# Nanobody variants against a Terrabacteria zinc-binding protein

The target is a zinc-binding protein from the Terrabacteria group.

Target sequence: MDDRKVYVIPCSGIGKATASVGREATYRVVEDERPGCADTICLGLLTLGDEEAEAKLQEADVITIDGCAKDCARKNVEASGKPPTISHRVHDYLKEHRDLKPETVLDIGEGGRKLADVIAADIAEEIDELRNECGDPCAGEDE

Starting nanobody (VHH), numbered sequentially along the chain: DVQLVESGGGLVQPGGSLRLSCAASESISSRYIFAWYRQGPGEQRELVAVITSRRHTTYADSVKGRFTISRDNAKNMVYLLMSNLRPEDTAVYYCNRVHRDPWGQGTQVTVSS

The predicted pose of the binder on its target:
Amino acid sequence: MDDRKVYVIPCSGIGKATASVGREATYRVVEDERPGCADTICLGLLTLGDEEAEAKLQEADVITIDGCAKDCARKNVEASGKPPTISHRVHDYLKEHRDLKPETVLDIGEGGRKLADVIAADIAEEIDELRNECGDPCAGEDE
Amino acid sequence: DVQLVESGGGLVQPGGSLRLSCAASESISSRYIFAWYRQGPGEQRELVAVITSRRHTTYADSVKGRFTISRDNAKNMVYLLMSNLRPEDTAVYYCNRVHRDPWGQGTQVTVSS
């Protein structure tokens, strides 16, 4: 059984509701959709050059979620030694789901929560493909 | 198991373009994630581009803006369109589902004046 974790890393932005959507989606993946198979790392640790955080990324797949065109999560992961396996922008999901707009940074609203659910479901399927899990839930480990 | 065969490599001058093809032996599931990798002489194989089921794409910084990955599930094909080629793009290029074995033979791309 492949027990390699996938790290999902959202951008740290606090001024955009789309960044809040990315963090909500990350929580859904790590806590609800694929507990034990997915984890996250604080982007600030990568920005500071934390050796333990960087070492974790070298042996794992990384999926980034960026809330704006600056791509801070993607760029910080790449600066830590290798590009992410998959990089998503919340804006691309908004283009595909124009009825699911987030409301505010502090309360993304029903539209924002549904958008986060769409993103999380998509990432959960990507984790299954990356781990060679044929749709089965990740088993065995809680954090 | 889906087998993938790479083709379309060759010798090209700097600034030139090539389109690499990756033919699958079976129907491509829409859920599959495909990637192009490359390996230069004496180097480790590196990830170049990824395409997801939603056709979201991810590129290494060294090729971003110059390379385009695409997929045609109806034709069982994955492509890599390479433009503005540089000598450092010289490598054997491989196509695969991410984290799958075995690897194909790859296709050689040589960028030389």

All structures and binding outcomes here are computer predictions, not measurements.

## CDR2 and CDR3 contacts

The first variant carries H56Y in the nanobody's CDR2 and H99R in CDR3. Predicted binding is about the same as for the parent, the best design so far, here the starting nanobody. Y56 still packs against target H88 and Y93 and reaches D92, but lacks the histidine's hydrogen bonds to H88 and E96. R99 turns a hydrogen bond with target D61 into a salt bridge while losing contact with L130. These changes may cancel, and neither mutation is kept.

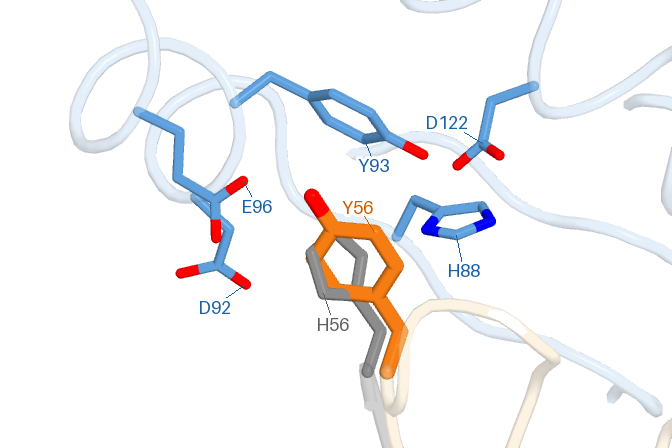
H56Y near target H88, D92, Y93 and E96, with the old side chain gray, the new one orange and target residues blue. The close-ups each come from a single predicted structure, whose polar contacts are dashed; some don't hold up in repeat predictions, and the text doesn't count them.

Combining T58V, R97Y and R100Y is predicted to impair binding severely, and no reliable pose emerges. In the parent, T58 hydrogen-bonds to the backbone of target S87, which a valine side chain cannot do. Both arginines form salt bridges with target E129, which neutral tyrosines cannot replace. Any of these changes could contribute, and the parent stays.

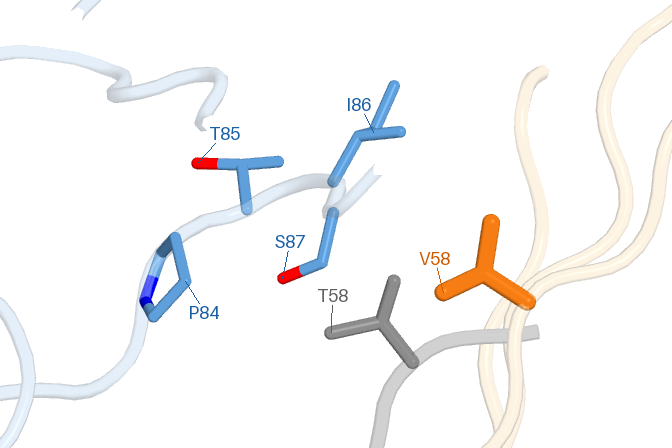
T58V beside target P84, T85, I86 and S87.

With R31L and I33T in CDR1, plus H56Y, the modelled interaction gets much weaker and the nanobody has no settled placement. R31 only grazes target E129, whereas I33 packs against E126 and E129, a fit that the smaller, polar threonine may not reproduce. Since H56Y is tolerated in the first variant, suspicion falls on the CDR1 pair. The set is dropped.

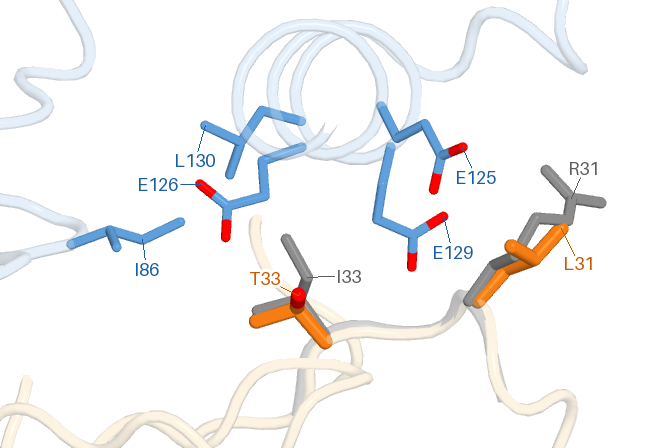
I33T and R31L, overlaid on the parent's pose, near target E126, E129 and L130.

Pairing H56Y with R100H leaves predicted binding essentially unchanged. Y56 packs on target H88 and Y93 and hydrogen-bonds to E96, while binder R54 loses its salt bridge to E96. The shorter H100 keeps none of the arginine's steady contacts with target E129 and N132, suggesting that these are dispensable in this setting. The parent is retained.

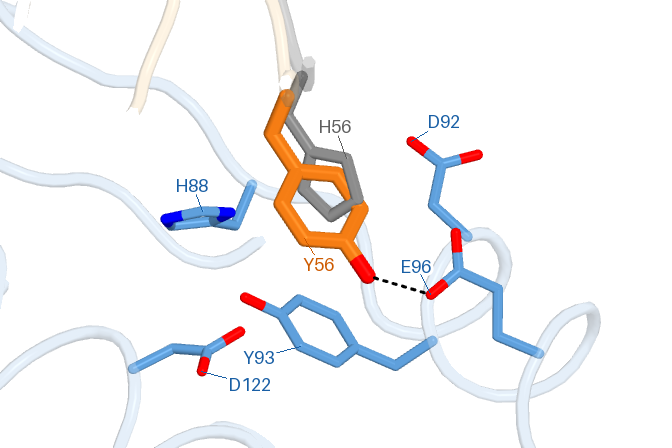
H56Y among target H88, D92, Y93 and E96.

T57Q, V98K and R100N together give a large predicted loss, with no dependable pose. T57 lies at the fringe of the interface by target S87, and the previous variant tolerates losing R100. V98K is therefore a plausible cause, because it puts a charge where valine packs against the hydrophobic target L130, though it is not tested alone. None of the three is kept.

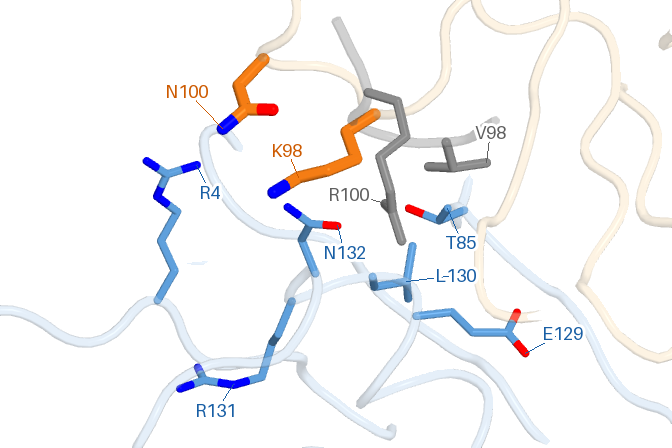
V98K and R100N near target E129, L130 and N132.

The combination of H56Y and H99N is predicted to improve binding. Y56 again lies against target H88 and Y93 and hydrogen-bonds to E96, and binder R54 again loses its salt bridge there. N99 has no persistent contact in this model, whereas H99 touches target D61 and L130, so the contacts do not explain the gain. H56Y brings no gain with its earlier partners, which points to N99 or to the pairing. This variant becomes the parent.

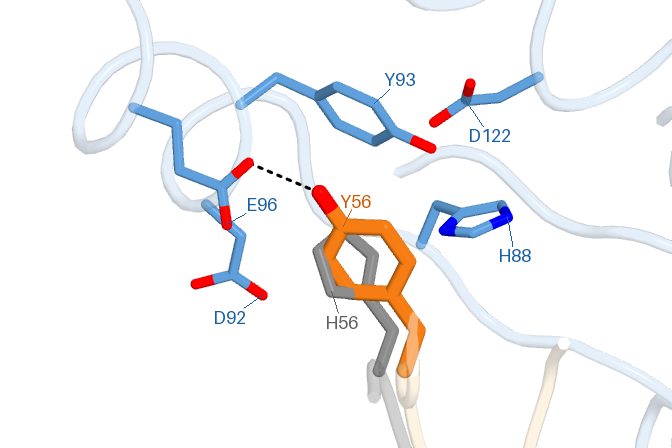
H56Y with target H88, Y93 and E96.

## CDR1 and the acidic helix

A variant with Y32R, T52Y and R100D is predicted to weaken binding sharply and yields no credible pose. Y32 makes only glancing contact with target E129. Tyrosine may be too bulky where T52 packs against target I86, and D100 would put a negative charge near E129, whose backbone R100 hydrogen-bonds. The effects cannot be separated, and the parent stands.

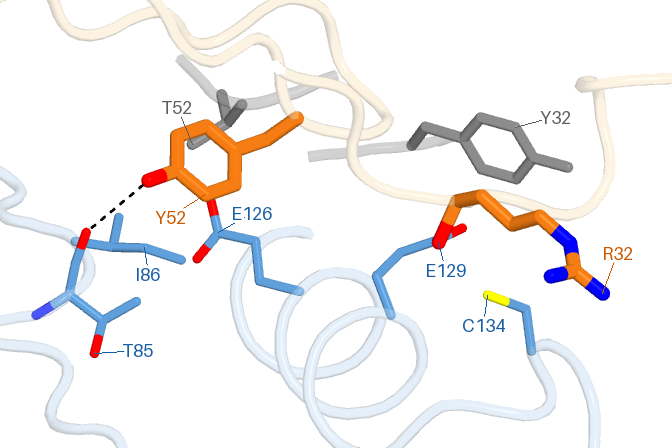
T52Y and Y32R near target I86, E126 and E129.

I33N with T58S makes little difference to predicted binding, although the nanobody docks differently. I33 packs on the helical target residues E126, E129 and L130, whereas N33 hydrogen-bonds to P84, T85 and S87, around the start of a strand. S58 leaves that strand to hydrogen-bond with target R74 and E78. The polar side chains thus find new partners, which says little about how they would suit the original pose. Neither is carried forward.

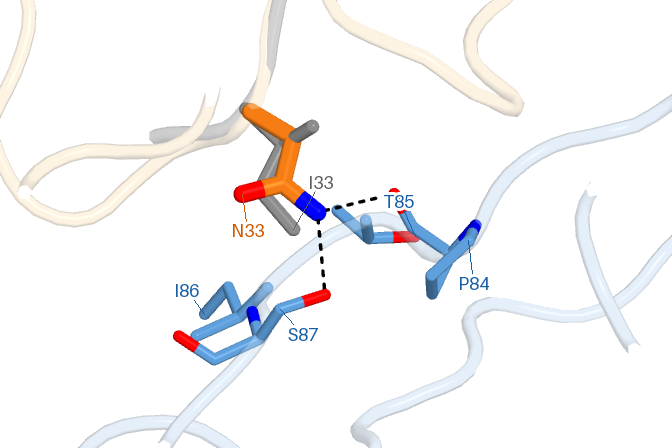
I33N by target P84, T85, I86 and S87, with the parent laid onto the new pose.

For R54F, Y56L and R97E, predicted binding is far weaker and the pose is unresolved. Phenylalanine cannot make R54's salt bridges to target D122 and E125, and leucine lacks the hydroxyl with which Y56 can reach E96. E97 would face target E129 with a like charge. A poorer charge match to this acidic helix is a likely explanation, and the variant is discarded.

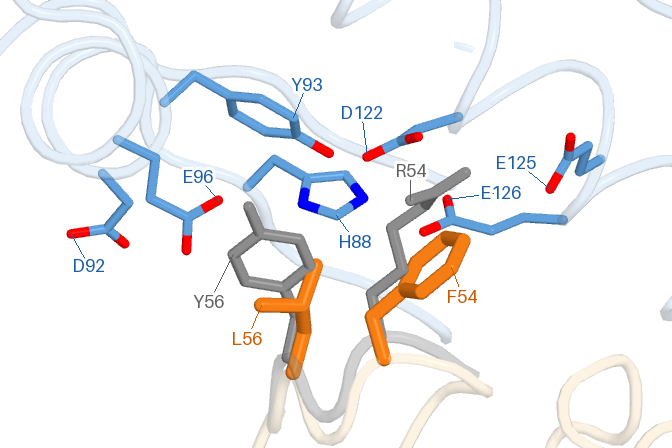
Y56L and R54F, overlaid on the parent's pose, near target H88, Y93, E96, D122 and E125.

The double mutation R54L and R97I also produces a large predicted loss. L54 scarcely reaches target D122, and the salt bridges to D122 and E125 are gone. I97 packs on target E133 instead of pairing with E129, and binder R100 loses its hydrogen bond to the E129 backbone. Hydrophobic side chains appear to be poor substitutes for at least one of these arginines. The parent keeps both.

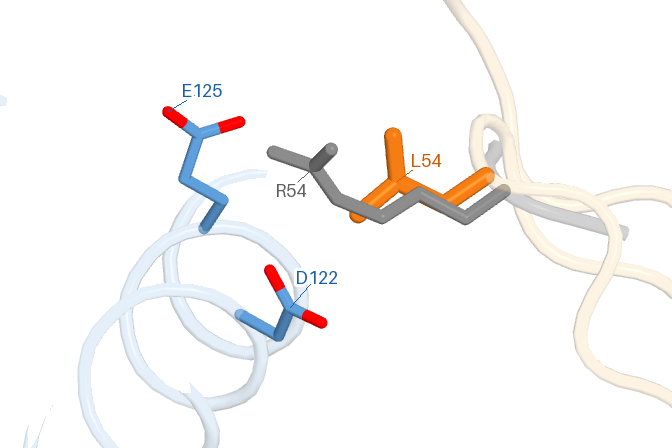
R54L beside target D122 and E125.

With Y32D, I33L and T52L, the modelled interaction gets much weaker, and no pose can be trusted. D32 would bring a carboxylate close to target E129. The two leucines branch differently from the residues they replace, which could disturb the packing of position 33 on the helix and of position 52 on target I86. All three are dropped.

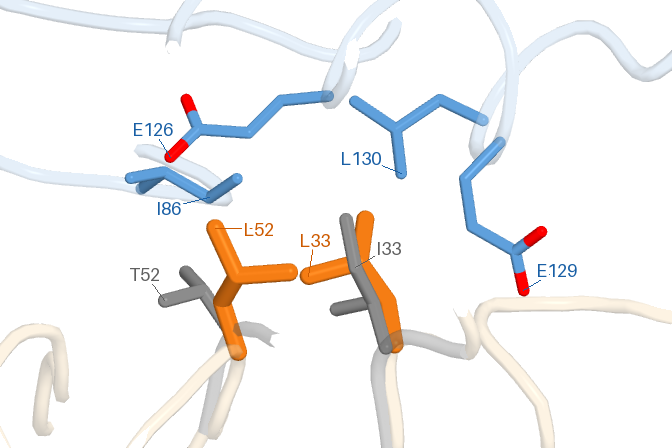
I33L and T52L, overlaid on the parent's pose, near target I86, E126, E129 and L130.

Introducing S29D, Y32W and D101E is predicted to strengthen binding. W32 packs against target E129, which the tyrosine only brushes, plausibly because the larger indole ring covers more of the glutamate side chain. Binder positions 29 and 101 have no lasting target contact before or after. W32 is the visible change at the interface, but its effect is not isolated. All three pass into the new parent.

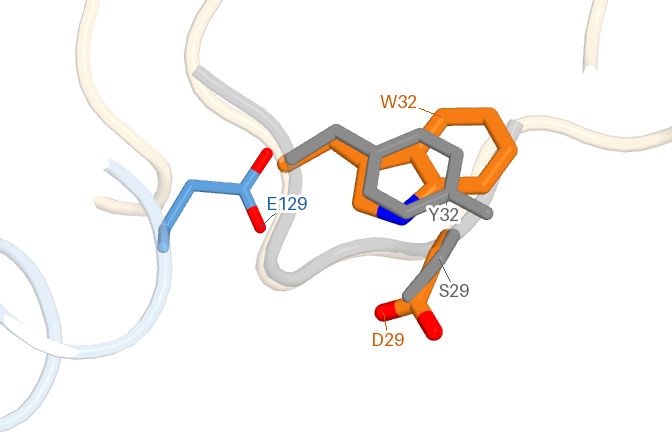
Y32W and S29D, with target E129.

## The strand and the end of the helix

F34L, R55G and R100H leave the modelled interaction about as strong as before. Binder positions 34 and 55 make no stable target contact in either form. H100 gives up the arginine's bonds to target E129 but still packs and hydrogen-bonds with N132, just past the helix. Framework residue D61 of the binder also loses its backbone hydrogen bond to target E78. The R100 salt bridge again looks optional, and the parent is unchanged.

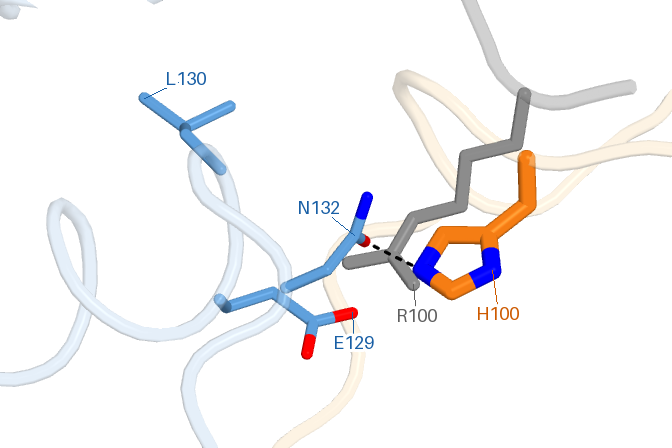
R100H near target E129, L130 and N132.

The set T52S, Y56L and R100W gives no clear predicted gain or loss, though the pose shifts. The small S52 still packs on target I86. L56 trades target Y93 and E96 for I86 while staying on H88, and W100 retains only packing on N132. Binder T58 moves its hydrogen bonding from the S87 backbone to that of P84 and T85, and R54 picks up Y93. This rearrangement may offset the lost contacts. The variant is not kept.

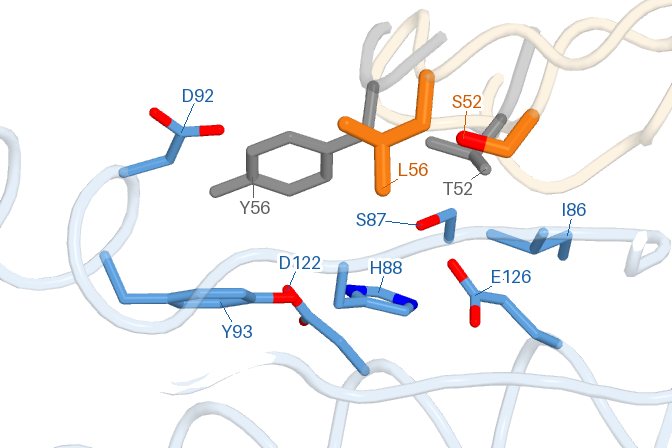
Y56L and T52S near target I86, S87, H88 and Y93.

R31K, T52L and R97M are predicted to impair binding greatly, leaving no convincing pose. The first is a conservative change at the edge of target E129. Methionine cannot form R97's salt bridge to E129, and leucine again enlarges the side chain facing target I86. Either could account for the loss, and the parent remains.

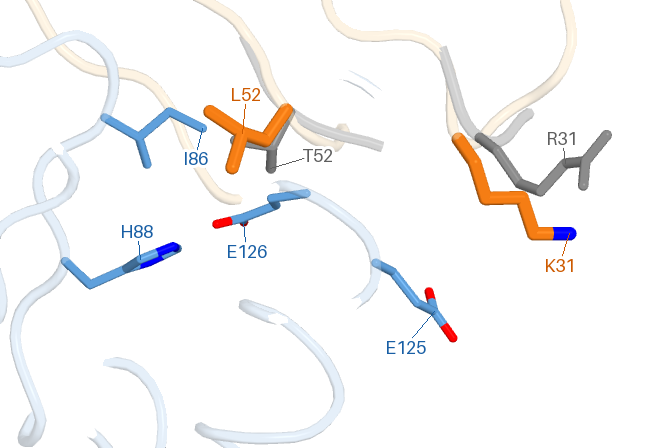
R31K and T52L, overlaid on the parent's pose, near target I86, H88, E125 and E126.

Combining S53G, R55G and V98I gives a predicted gain. I98 keeps the valine's packing on target L130 and, one carbon larger, also reaches E129. Neither CDR2 position has a steady target contact before or after, though the glycines may let the loop relax. Elsewhere, binder L47 gains packing on target T85 and R97 on E129, while binder D61 and K64 lose contacts with E78 and D71, respectively. Closer packing may explain the result, but no single mutation can be credited. All three are kept.

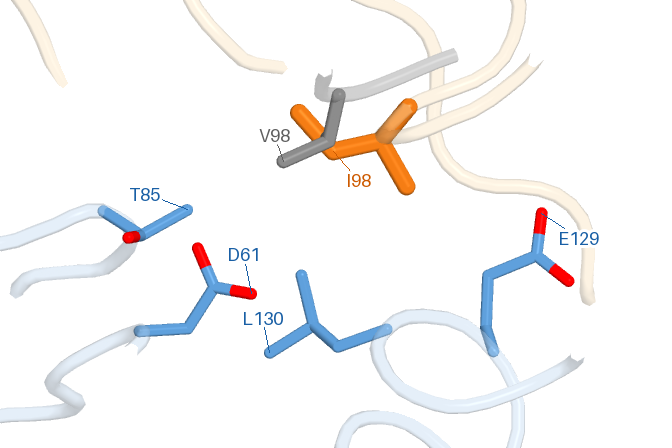
V98I beside target E129 and L130.

## The resulting complex

This last variant is the best overall, with a confidently modelled interface and much stronger predicted binding than the starting nanobody. It carries S29D, Y32W, S53G, R55G, H56Y, V98I, H99N and D101E. In this complex, N99 hydrogen-bonds to target D61 and to the backbone of L130.

Final sequence: DVQLVESGGGLVQPGGSLRLSCAASESIDSRWIFAWYRQGPGEQRELVAVITGRGYTTYADSVKGRFTISRDNAKNMVYLLMSNLRPEDTAVYYCNRINREPWGQGTQVTVSS

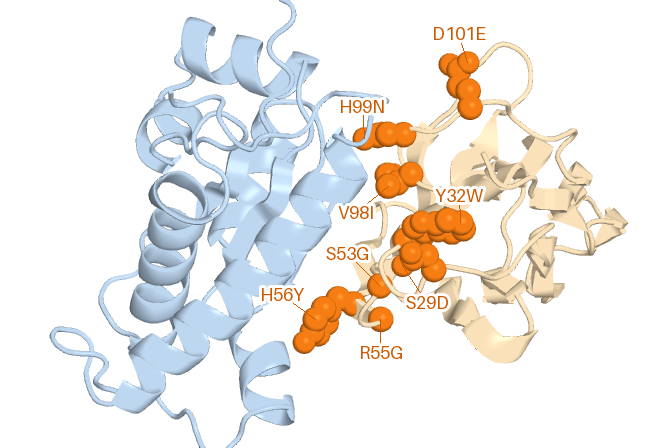
The final complex, with the target pale blue, the nanobody pale orange and side chains that differ from the start as orange spheres.

## What the target wants from a binder

The predictions favor positive charge and close packing against the target's acidic helix, from D122 to L130. Binder R54 pairs with D122 and R97 with E129. Every variant that replaces either shows a large predicted loss, although always alongside other mutations. Around target E126, E129 and L130, the favored designs place a large aromatic at binder position 32, isoleucine at 33 and a branched hydrophobic residue at 98.

Along the target's strand, the models favor a small residue at binder position 52 against I86, and threonine at 58 to hydrogen-bond with the backbone. Tyrosine at 56 fits against H88, Y93 and E96, though leucine is tolerated in a shifted pose. Asparagine at 99 accompanies a predicted gain, and position 100 accepts histidine or tryptophan in some combinations.

The changes to avoid, each inferred from combined mutations, are removing the charge at 54 or 97, placing acidic side chains next to target E129, enlarging residue 52 and putting a charge against target L130.